The starting design was a 120-residue nanobody (VHH) that found no well-defined position on its target, Arabidopsis thaliana RNA polymerase II C-terminal domain phosphatase-like 3 (CPL3). All structures, and all gains, losses and neutral effects, were computed estimates rather than measurements.

Target sequence: FASQKLSLVLDIDHTLLNSAKFNEVESRHEEILRKKEEQDREKPYRHLFRFLHMGMWTKLRPGIWNFLEKASKLYELHLYTMGNKLYATEMAKLLDPKGVLFNGRVISKGDDGDPLDGDERVPKSKDLEGVMGMESSVVIIDDSVRVWPQHKMNLIAVERYLYFPCSRRQFGLLGPSLLEL

Starting binder sequence: EVQLVESGGGLVQPGGSLTLSCAASGFTFSDYWLAWYRQAPGKKRELVAGISYGGDTVYMDSVKGRFTISRDNAKNSVYLQMNSLRAEDTAVYYCATYEYPYSGEYFDYWGQGTLVTVSS

Predicted starting complex, target first:
Amino acid sequence: FASQKLSLVLDIDHTLLNSAKFNEVESRHEEILRKKEEQDREKPYRHLFRFLHMGMWTKLRPGIWNFLEKASKLYELHLYTMGNKLYATEMAKLLDPKGVLFNGRVISKGDDGDPLDGDERVPKSKDLEGVMGMESSVVIIDDSVRVWPQHKMNLIAVERYLYFPCSRRQFGLLGPSLLEL
Amino acid sequence: EVQLVESGGGLVQPGGSLTLSCAASGFTFSDYWLAWYRQAPGKKRELVAGISYGGDTVYMDSVKGRFTISRDNAKNSVYLQMNSLRAEDTAVYYCATYEYPYSGEYFDYWGQGTLVTVSS
Repeated sequence: FASQKLSLVLDIDHTLLNSAKFNEVESRHEEILRKKEEQDREKPYRHLFRFLHMGMWTKLRPGIWNFLEKASKLYELHLYTMGNKLYATEMAKLLDPKGVLFNGRVISKGDDGDPLDGDERVPKSKDLEGVMGMESSVVIIDDSVRVWPQHKMNLIAVERYLYFPCSRRQFGLLGPSLLEL
Repeated sequence: EVQLVESGGGLVQPGGSLTLSCAASGFTFSDYWLAWYRQAPGKKRELVAGISYGGDTVYMDSVKGRFTISRDNAKNSVYLQMNSLRAEDTAVYYCATYEYPYSGEYFDYWGQGTLVTVSS
């Protein structure tokens, strides 16, 4: 059979997971995270990871493993991030340890740009270039509407997943993060 | 109240078989992941097998091909079929599940365990 599934395009950050660099995490929170990560290692499907080679913590959104299992039966899954290729590759391995969900359908935009351009803040947006199939058959899940200047009819916007305090501050939000609750 | 009750443990000879059962109550069983863990005397507790709500399974390497986890959502039960038992499989076996509340915190629920002894 040729595939007849619709395509599902999934944003990574603040949609499926939340990451924080080591230098963005206070010492008191680091202590809590190490204890939680130790407990999490005993579970069949982990949700909290410490990546030394990337210098970051990553927390998966609750329900992500059930969601990916259900979604893979209904959709051809794509990951789509504004992050760079190294980050996208690591998160794809994390979300797909058996290598059966995405099959190389991982799009990263963080490396796009002129190598001679010194402005790292050049605005970037997402589009469906590189996503196989007709645009009318694609569903997009993303926490950010602004990164999709086109294709808004395909977009299901979701609430940002903000586990770390630094991530709440990044979006100007007050009060405790999920880690602090 | 969430409850997990293991049964089926006992004394068995090497090469023998046992089926462990875990009866669950107090939650919507079909929405939860289930797992079997074991703890031998003087050792850390280790994951033996897990099963997702959709039936996907994971196994520790030393039990692959010998143990089978399964679930029966109509009976709110999870099973561990243990074949070709070895002395090193001797342990207390625990049934466990995980809850993912809206707040993003995980809660572990554990049974009280059932002893499996593999000895001649």

Residues were numbered sequentially along each chain, without an antibody scheme. Each step made replacements in the best binder so far, called the template.

In step 1, the Trp33Met/Ser52Ala/Gly54Lys/Ser103Phe/Tyr106Ser variant was assessed and was predicted to bind as poorly as the starting design. The replacements removed aromatic rings from CDR1 and CDR3, added one elsewhere in CDR3, and cost CDR2 a hydroxyl while giving it a positive charge. No reliable binding mode emerged, and the template was kept.

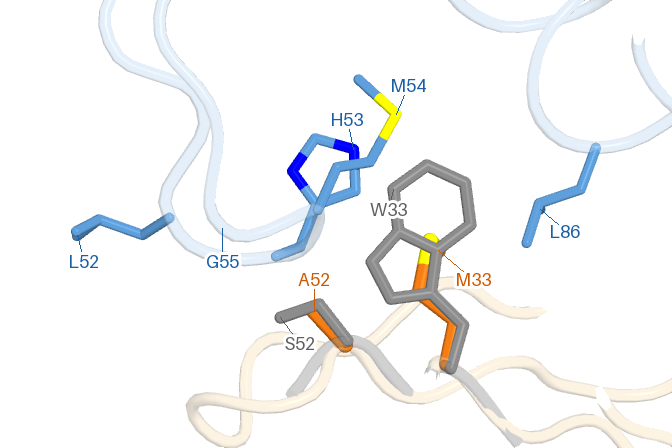
Trp33Met/Ser52Ala with target His53, Met54 and Leu86, showing old side chains in gray, new ones in orange and target residues in blue. Dashes in these pictures mark polar contacts in a single prediction; the text goes by what most predictions agree on, which may be fewer bonds.

With Tyr53His/Gly55Lys/Tyr98Val/Glu105Tyr in step 2, the target was expected to be held just as poorly. These CDR2 and CDR3 replacements made the binder more positive, but its placement remained too uncertain for contacts to be assigned. None was retained.

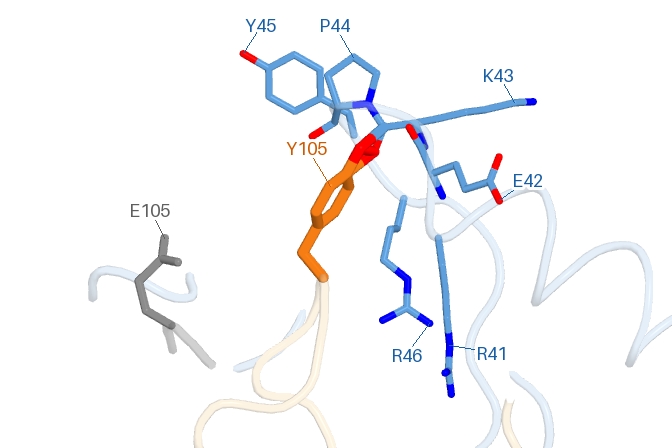
Glu105Tyr with the target segment from Arg41 to Arg46.

Step 3, Ser52Thr/Asp56Asn/Tyr106Ser, made no difference to predicted binding. A methyl group was added and a charge neutralized in CDR2, and CDR3 lost a ring. The binder still lacked a settled site, so the starting design remained the template.

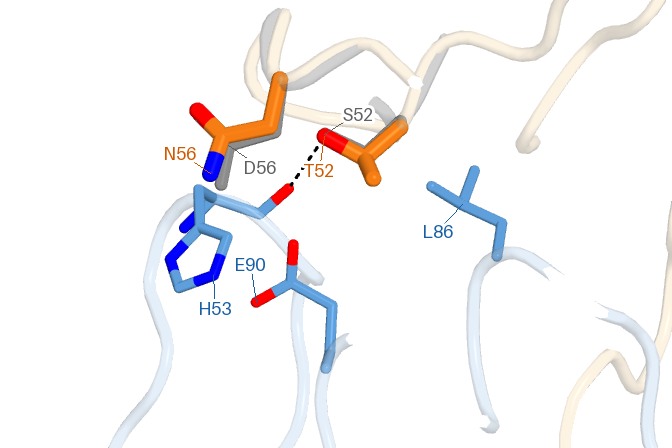
Ser52Thr/Asp56Asn with target His53, Leu86 and Glu90.

Given Gly50Ala/Ser52Tyr/Tyr53Ser/Asp56Ser/Tyr106Ser in step 4, the binder was predicted to bind better. A defined interface appeared, with CDR2 against two helical segments of the target. Binder Tyr52 lay against target His53, Met54, Leu86 and Glu90 and hydrogen-bonded to that glutamate. Binder Ala50 met target Leu86, while binder Ser53 hydrogen-bonded to the target Met54 backbone. Binder Ser56 grazed target His53, and Ser106 in CDR3 had no consistent partner.

Tyrosine plausibly suited this patch because its ring could cover nonpolar surface while its hydroxyl reached the carboxylate, which the shorter serine, alanine and threonine could hardly do together. Its contribution was not isolated, however. All five replacements entered the template.

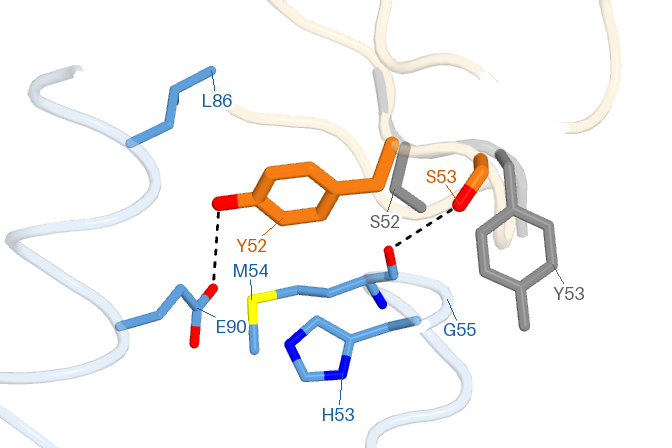
Ser52Tyr/Tyr53Ser with target His53, Met54, Leu86 and Glu90.

The Tyr100Ile/Gly104Glu/Glu105Gly variant of step 5, modelled with the target, appeared to be a weaker binder. In the template, binder Tyr100 had rested on target Lys21, binder Gly104 had brushed target Met82 and Gly83, and binder Glu105 had made no lasting contact. The variant lost its defined placement altogether, so the damage could not be traced to one replacement. It was set aside.

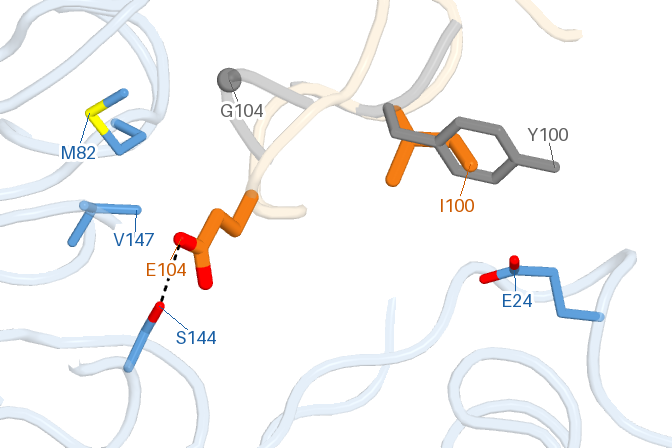
Tyr100Ile/Gly104Glu with target Glu24, Met82, Ser144 and Val147.

Step 6 assessed Tyr100Thr/Phe107Thr, and the variant was predicted to bind less strongly than the template. Binder Tyr100 and Phe107 had leaned on target Lys21 and Arg121, respectively, and without these rings the binder could no longer be placed reliably. Aromatic faces pair well with long cationic side chains, so removing both may have left CDR3 too little support. The template was unchanged.

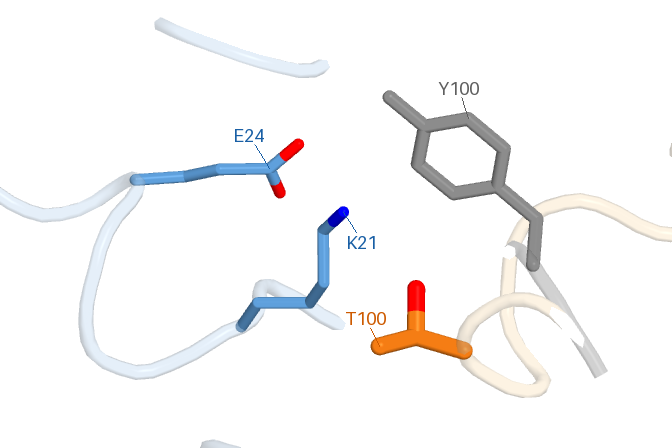
Tyr100Thr with target Lys21 and Glu24.

With Met60Asp/Ser103Gly/Ser106Tyr in step 7, the target was expected to be held about equally tightly. Unlike the serine, binder Tyr106 lay along target Arg121, Val122 and Pro123, and its backbone hydrogen-bonded to target Lys124. Binder position 103 stayed in only light contact, and framework position 60 had no regular partner in either form. Meanwhile, binder Arg45 lost its contacts with target Asp111, Gly113 and Pro115. Gains in CDR3 may thus have been offset in the framework, and the variant was not adopted.

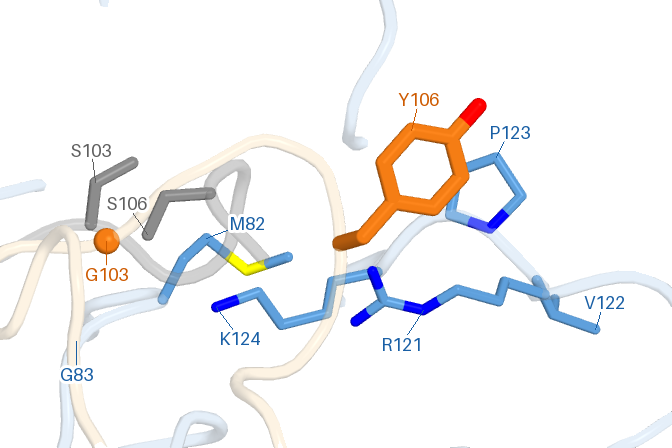
Ser103Gly/Ser106Tyr with target Met82, Gly83 and Arg121 to Lys124.

Step 8, Met60Asp/Tyr98Val/Tyr100Thr/Glu105Gly, brought a large predicted improvement. Binder Val98 preserved the tyrosine's contact with target Asn84 using much less bulk. Binder Thr100 gave up the contact with target Lys21, and binder positions 60 and 105 remained unengaged. The new contacts came from unchanged neighbours: binder Pro101 settled against target Tyr87, and binder Tyr102 hydrogen-bonded to the target Lys21 backbone.

Smaller side chains may have let CDR3 seat more closely. Each replacement had already appeared in an unsuccessful set, which suggested that their value depended on context. This variant became the template.

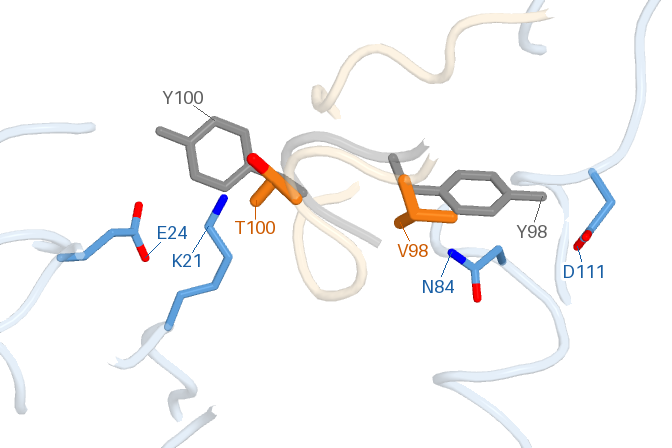
Tyr98Val/Tyr100Thr with target Lys21, Glu24, Asn84 and Asp111.

Given Thr97Arg/Pro101Ser/Gly104Glu in step 9, the binder was predicted to bind far better, and it shifted on the target. Where binder Gly104 had only grazed target Met82, the glutamate hydrogen-bonded to target Ser144 and lay against target Arg146, a polar, basic setting suited to a carboxylate. Binder Ser101 exchanged the proline's packing for light contacts with target Asp13, His14, Ser19 and Tyr87. Neither residue at binder position 97 engaged the target consistently.

Target Lys21 gained a salt bridge with binder Glu99 and a contact with binder Tyr32, and the binder Thr100 backbone hydrogen-bonded to target Tyr87, although a few older contacts were lost. Gly104Glu had been part of the weaker step 5 variant, so any benefit probably required the remodelled loop. All three replacements were carried forward.

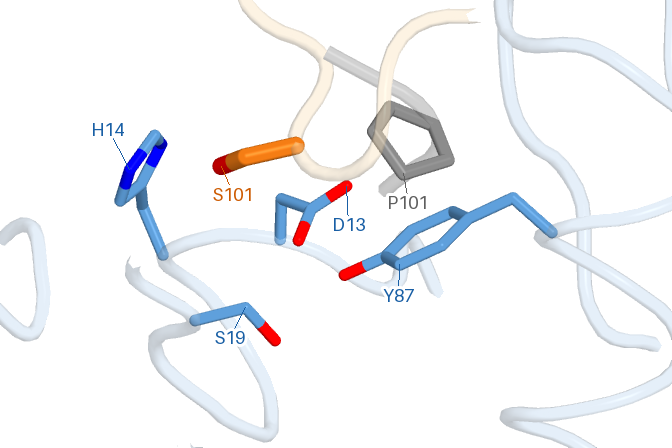
Pro101Ser with target Asp13, His14, Ser19 and Tyr87.

The Ser101Tyr variant of step 10, modelled in the complex, seemed a weaker binder. The ring made fuller contact than the serine, meeting target Ser19, Ala20, Glu24 and Tyr87, with hydrogen bonds to target Glu24 and Gln170. However, binder Tyr32, Trp33 and Arg45 lost contacts with target Lys21, Met56 and Asp112, respectively. Accommodating the bulk apparently cost more across the interface than it gained locally, and serine was kept.

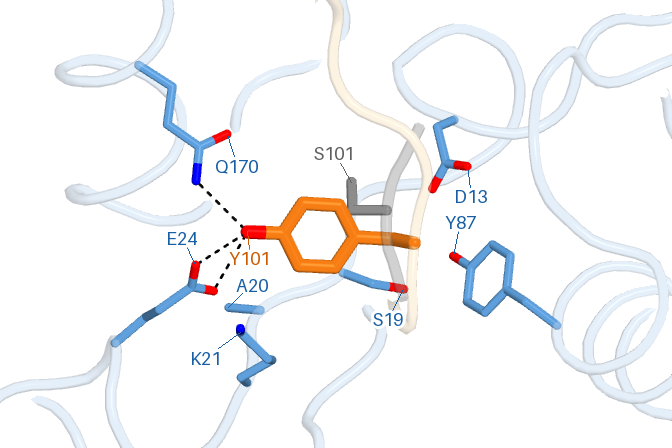
Ser101Tyr with target Ser19, Ala20, Glu24, Tyr87 and Gln170.

When Val58Trp/Val98Thr was assessed in step 11, its computed binding was far weaker than the template's. Binder Trp58 reached target Lys85 as well as the valine's partner, Leu86. Binder Thr98 hydrogen-bonded to target Lys21 instead of resting on target Asn84. The binder shifted, losing the Tyr32, Glu99 and Thr100 interactions it had gained in step 9. A hydroxyl at position 98 may have competed for the lysine, though two simultaneous changes left this uncertain. Neither was retained.

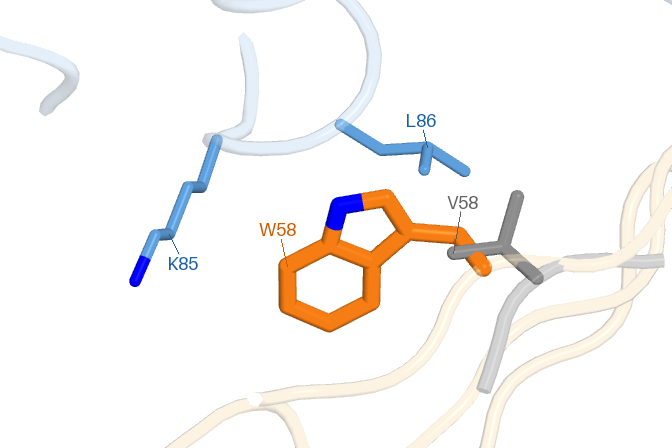
Val58Trp with target Lys85 and Leu86.

With Val58Trp/Ser103Gly in step 12, the target was expected to be held slightly more weakly. The tryptophan lost the valine's contact with target Leu86 and found no stable substitute. Binder Ser103 had hydrogen-bonded to target Gln170 and lain against target Phe171, whereas glycine only skimmed them. New contacts, including a hydrogen bond from binder Ser101 to target His14, may have partly compensated. The template stood.

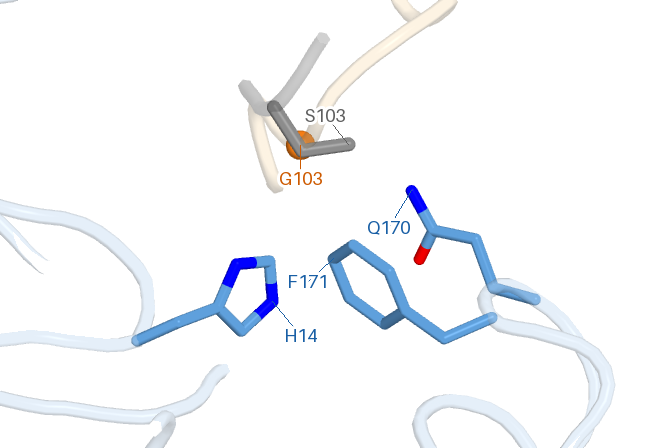
Ser103Gly with target His14, Gln170 and Phe171.

Step 13, Val58Trp alone, was a predicted impairment. Despite its size, tryptophan only grazed target Leu86, and the salt bridge between binder Glu99 and target Lys21 disappeared, as did the contact between binder Val98 and target Asn84. The compact valine seemed to fit the leucine better and was kept. The decline was smaller than in step 11, implying that Val98Thr had added to the harm there.

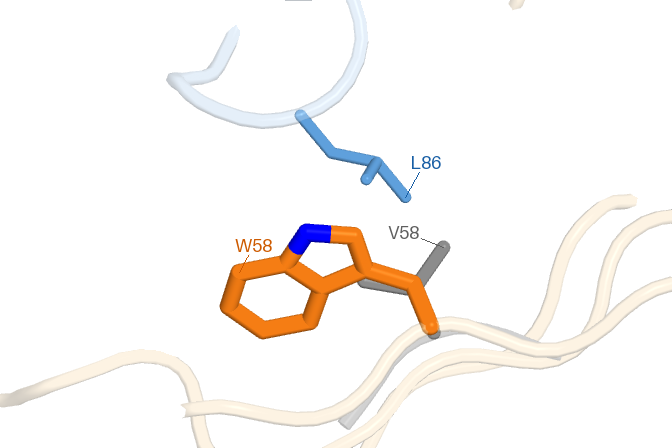
Val58Trp with target Leu86.

Given only Ser103Gly in step 14, the binder was predicted to bind worse. The hydrogen bond to target Gln170 and the packing against target Phe171 were lost, and binder Tyr37 and Arg45 lost contacts with the target loop spanning Asp111 to Pro115. Serine, which was retained, probably helped to anchor CDR3. The contacts did not clearly explain why Val58Trp and Ser103Gly cost less together than either did alone.

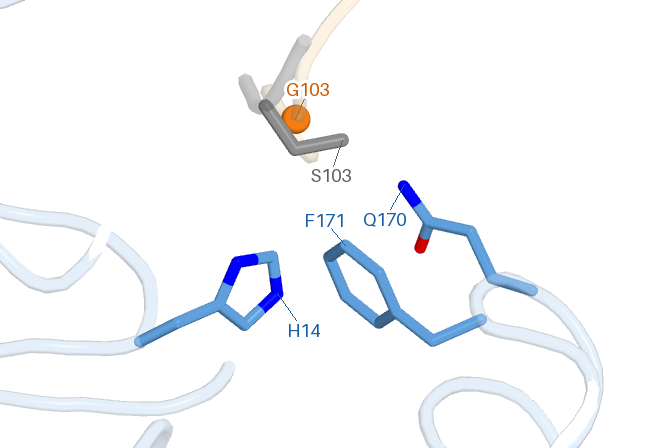
Ser103Gly with target His14, Gln170 and Phe171.

The best design overall was the step 9 variant, which combined the replacements of steps 4, 8 and 9. It had a confidently modelled interface and was predicted to bind far better than the starting design.

Final binder sequence: EVQLVESGGGLVQPGGSLTLSCAASGFTFSDYWLAWYRQAPGKKRELVAAIYSGGSTVYDDSVKGRFTISRDNAKNSVYLQMNSLRAEDTAVYYCARVETSYSEGSFDYWGQGTLVTVSS

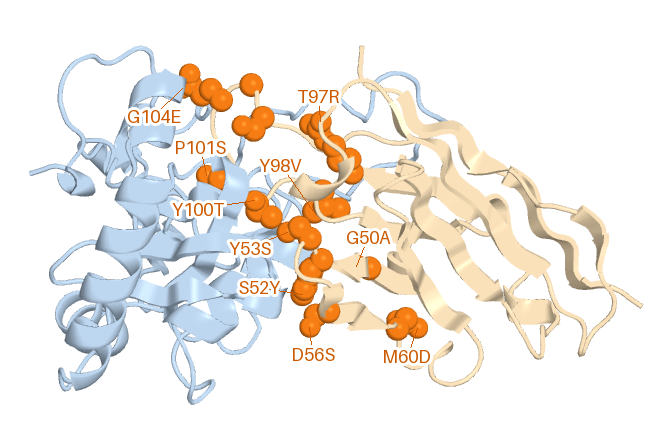
The whole final complex, with the target in pale blue, the binder in pale orange and side chains that differ from the start as orange spheres.

The predictions favored a binder that covered the target patch around Met54 and Leu86 with aromatic residues, binder Trp33 and Tyr52, the latter also hydrogen-bonding to target Glu90. Around them, the binder carried compact nonpolar Ala50 and Val58 and small polar Ser53 and Ser56. Its framework residues Tyr37, Arg45 and Tyr94 held the target loop from Asp111 to Pro115.

In CDR3, the favored combination placed valine at 98 against target Asn84, small residues at 100 and 101 near target Tyr87, tyrosine at 102 against target Met82 and Gly83, and serine at 103 beside target Gln170. Glutamates at binder positions 99 and 104 met target Lys21 and the target Ser144/Arg146 site, respectively. The predictions disfavored large rings at binder positions 58 and 101, glycine at 103 in the final loop, and probably threonine at 98, and they did not reward extra local contacts that came at the expense of the wider interface.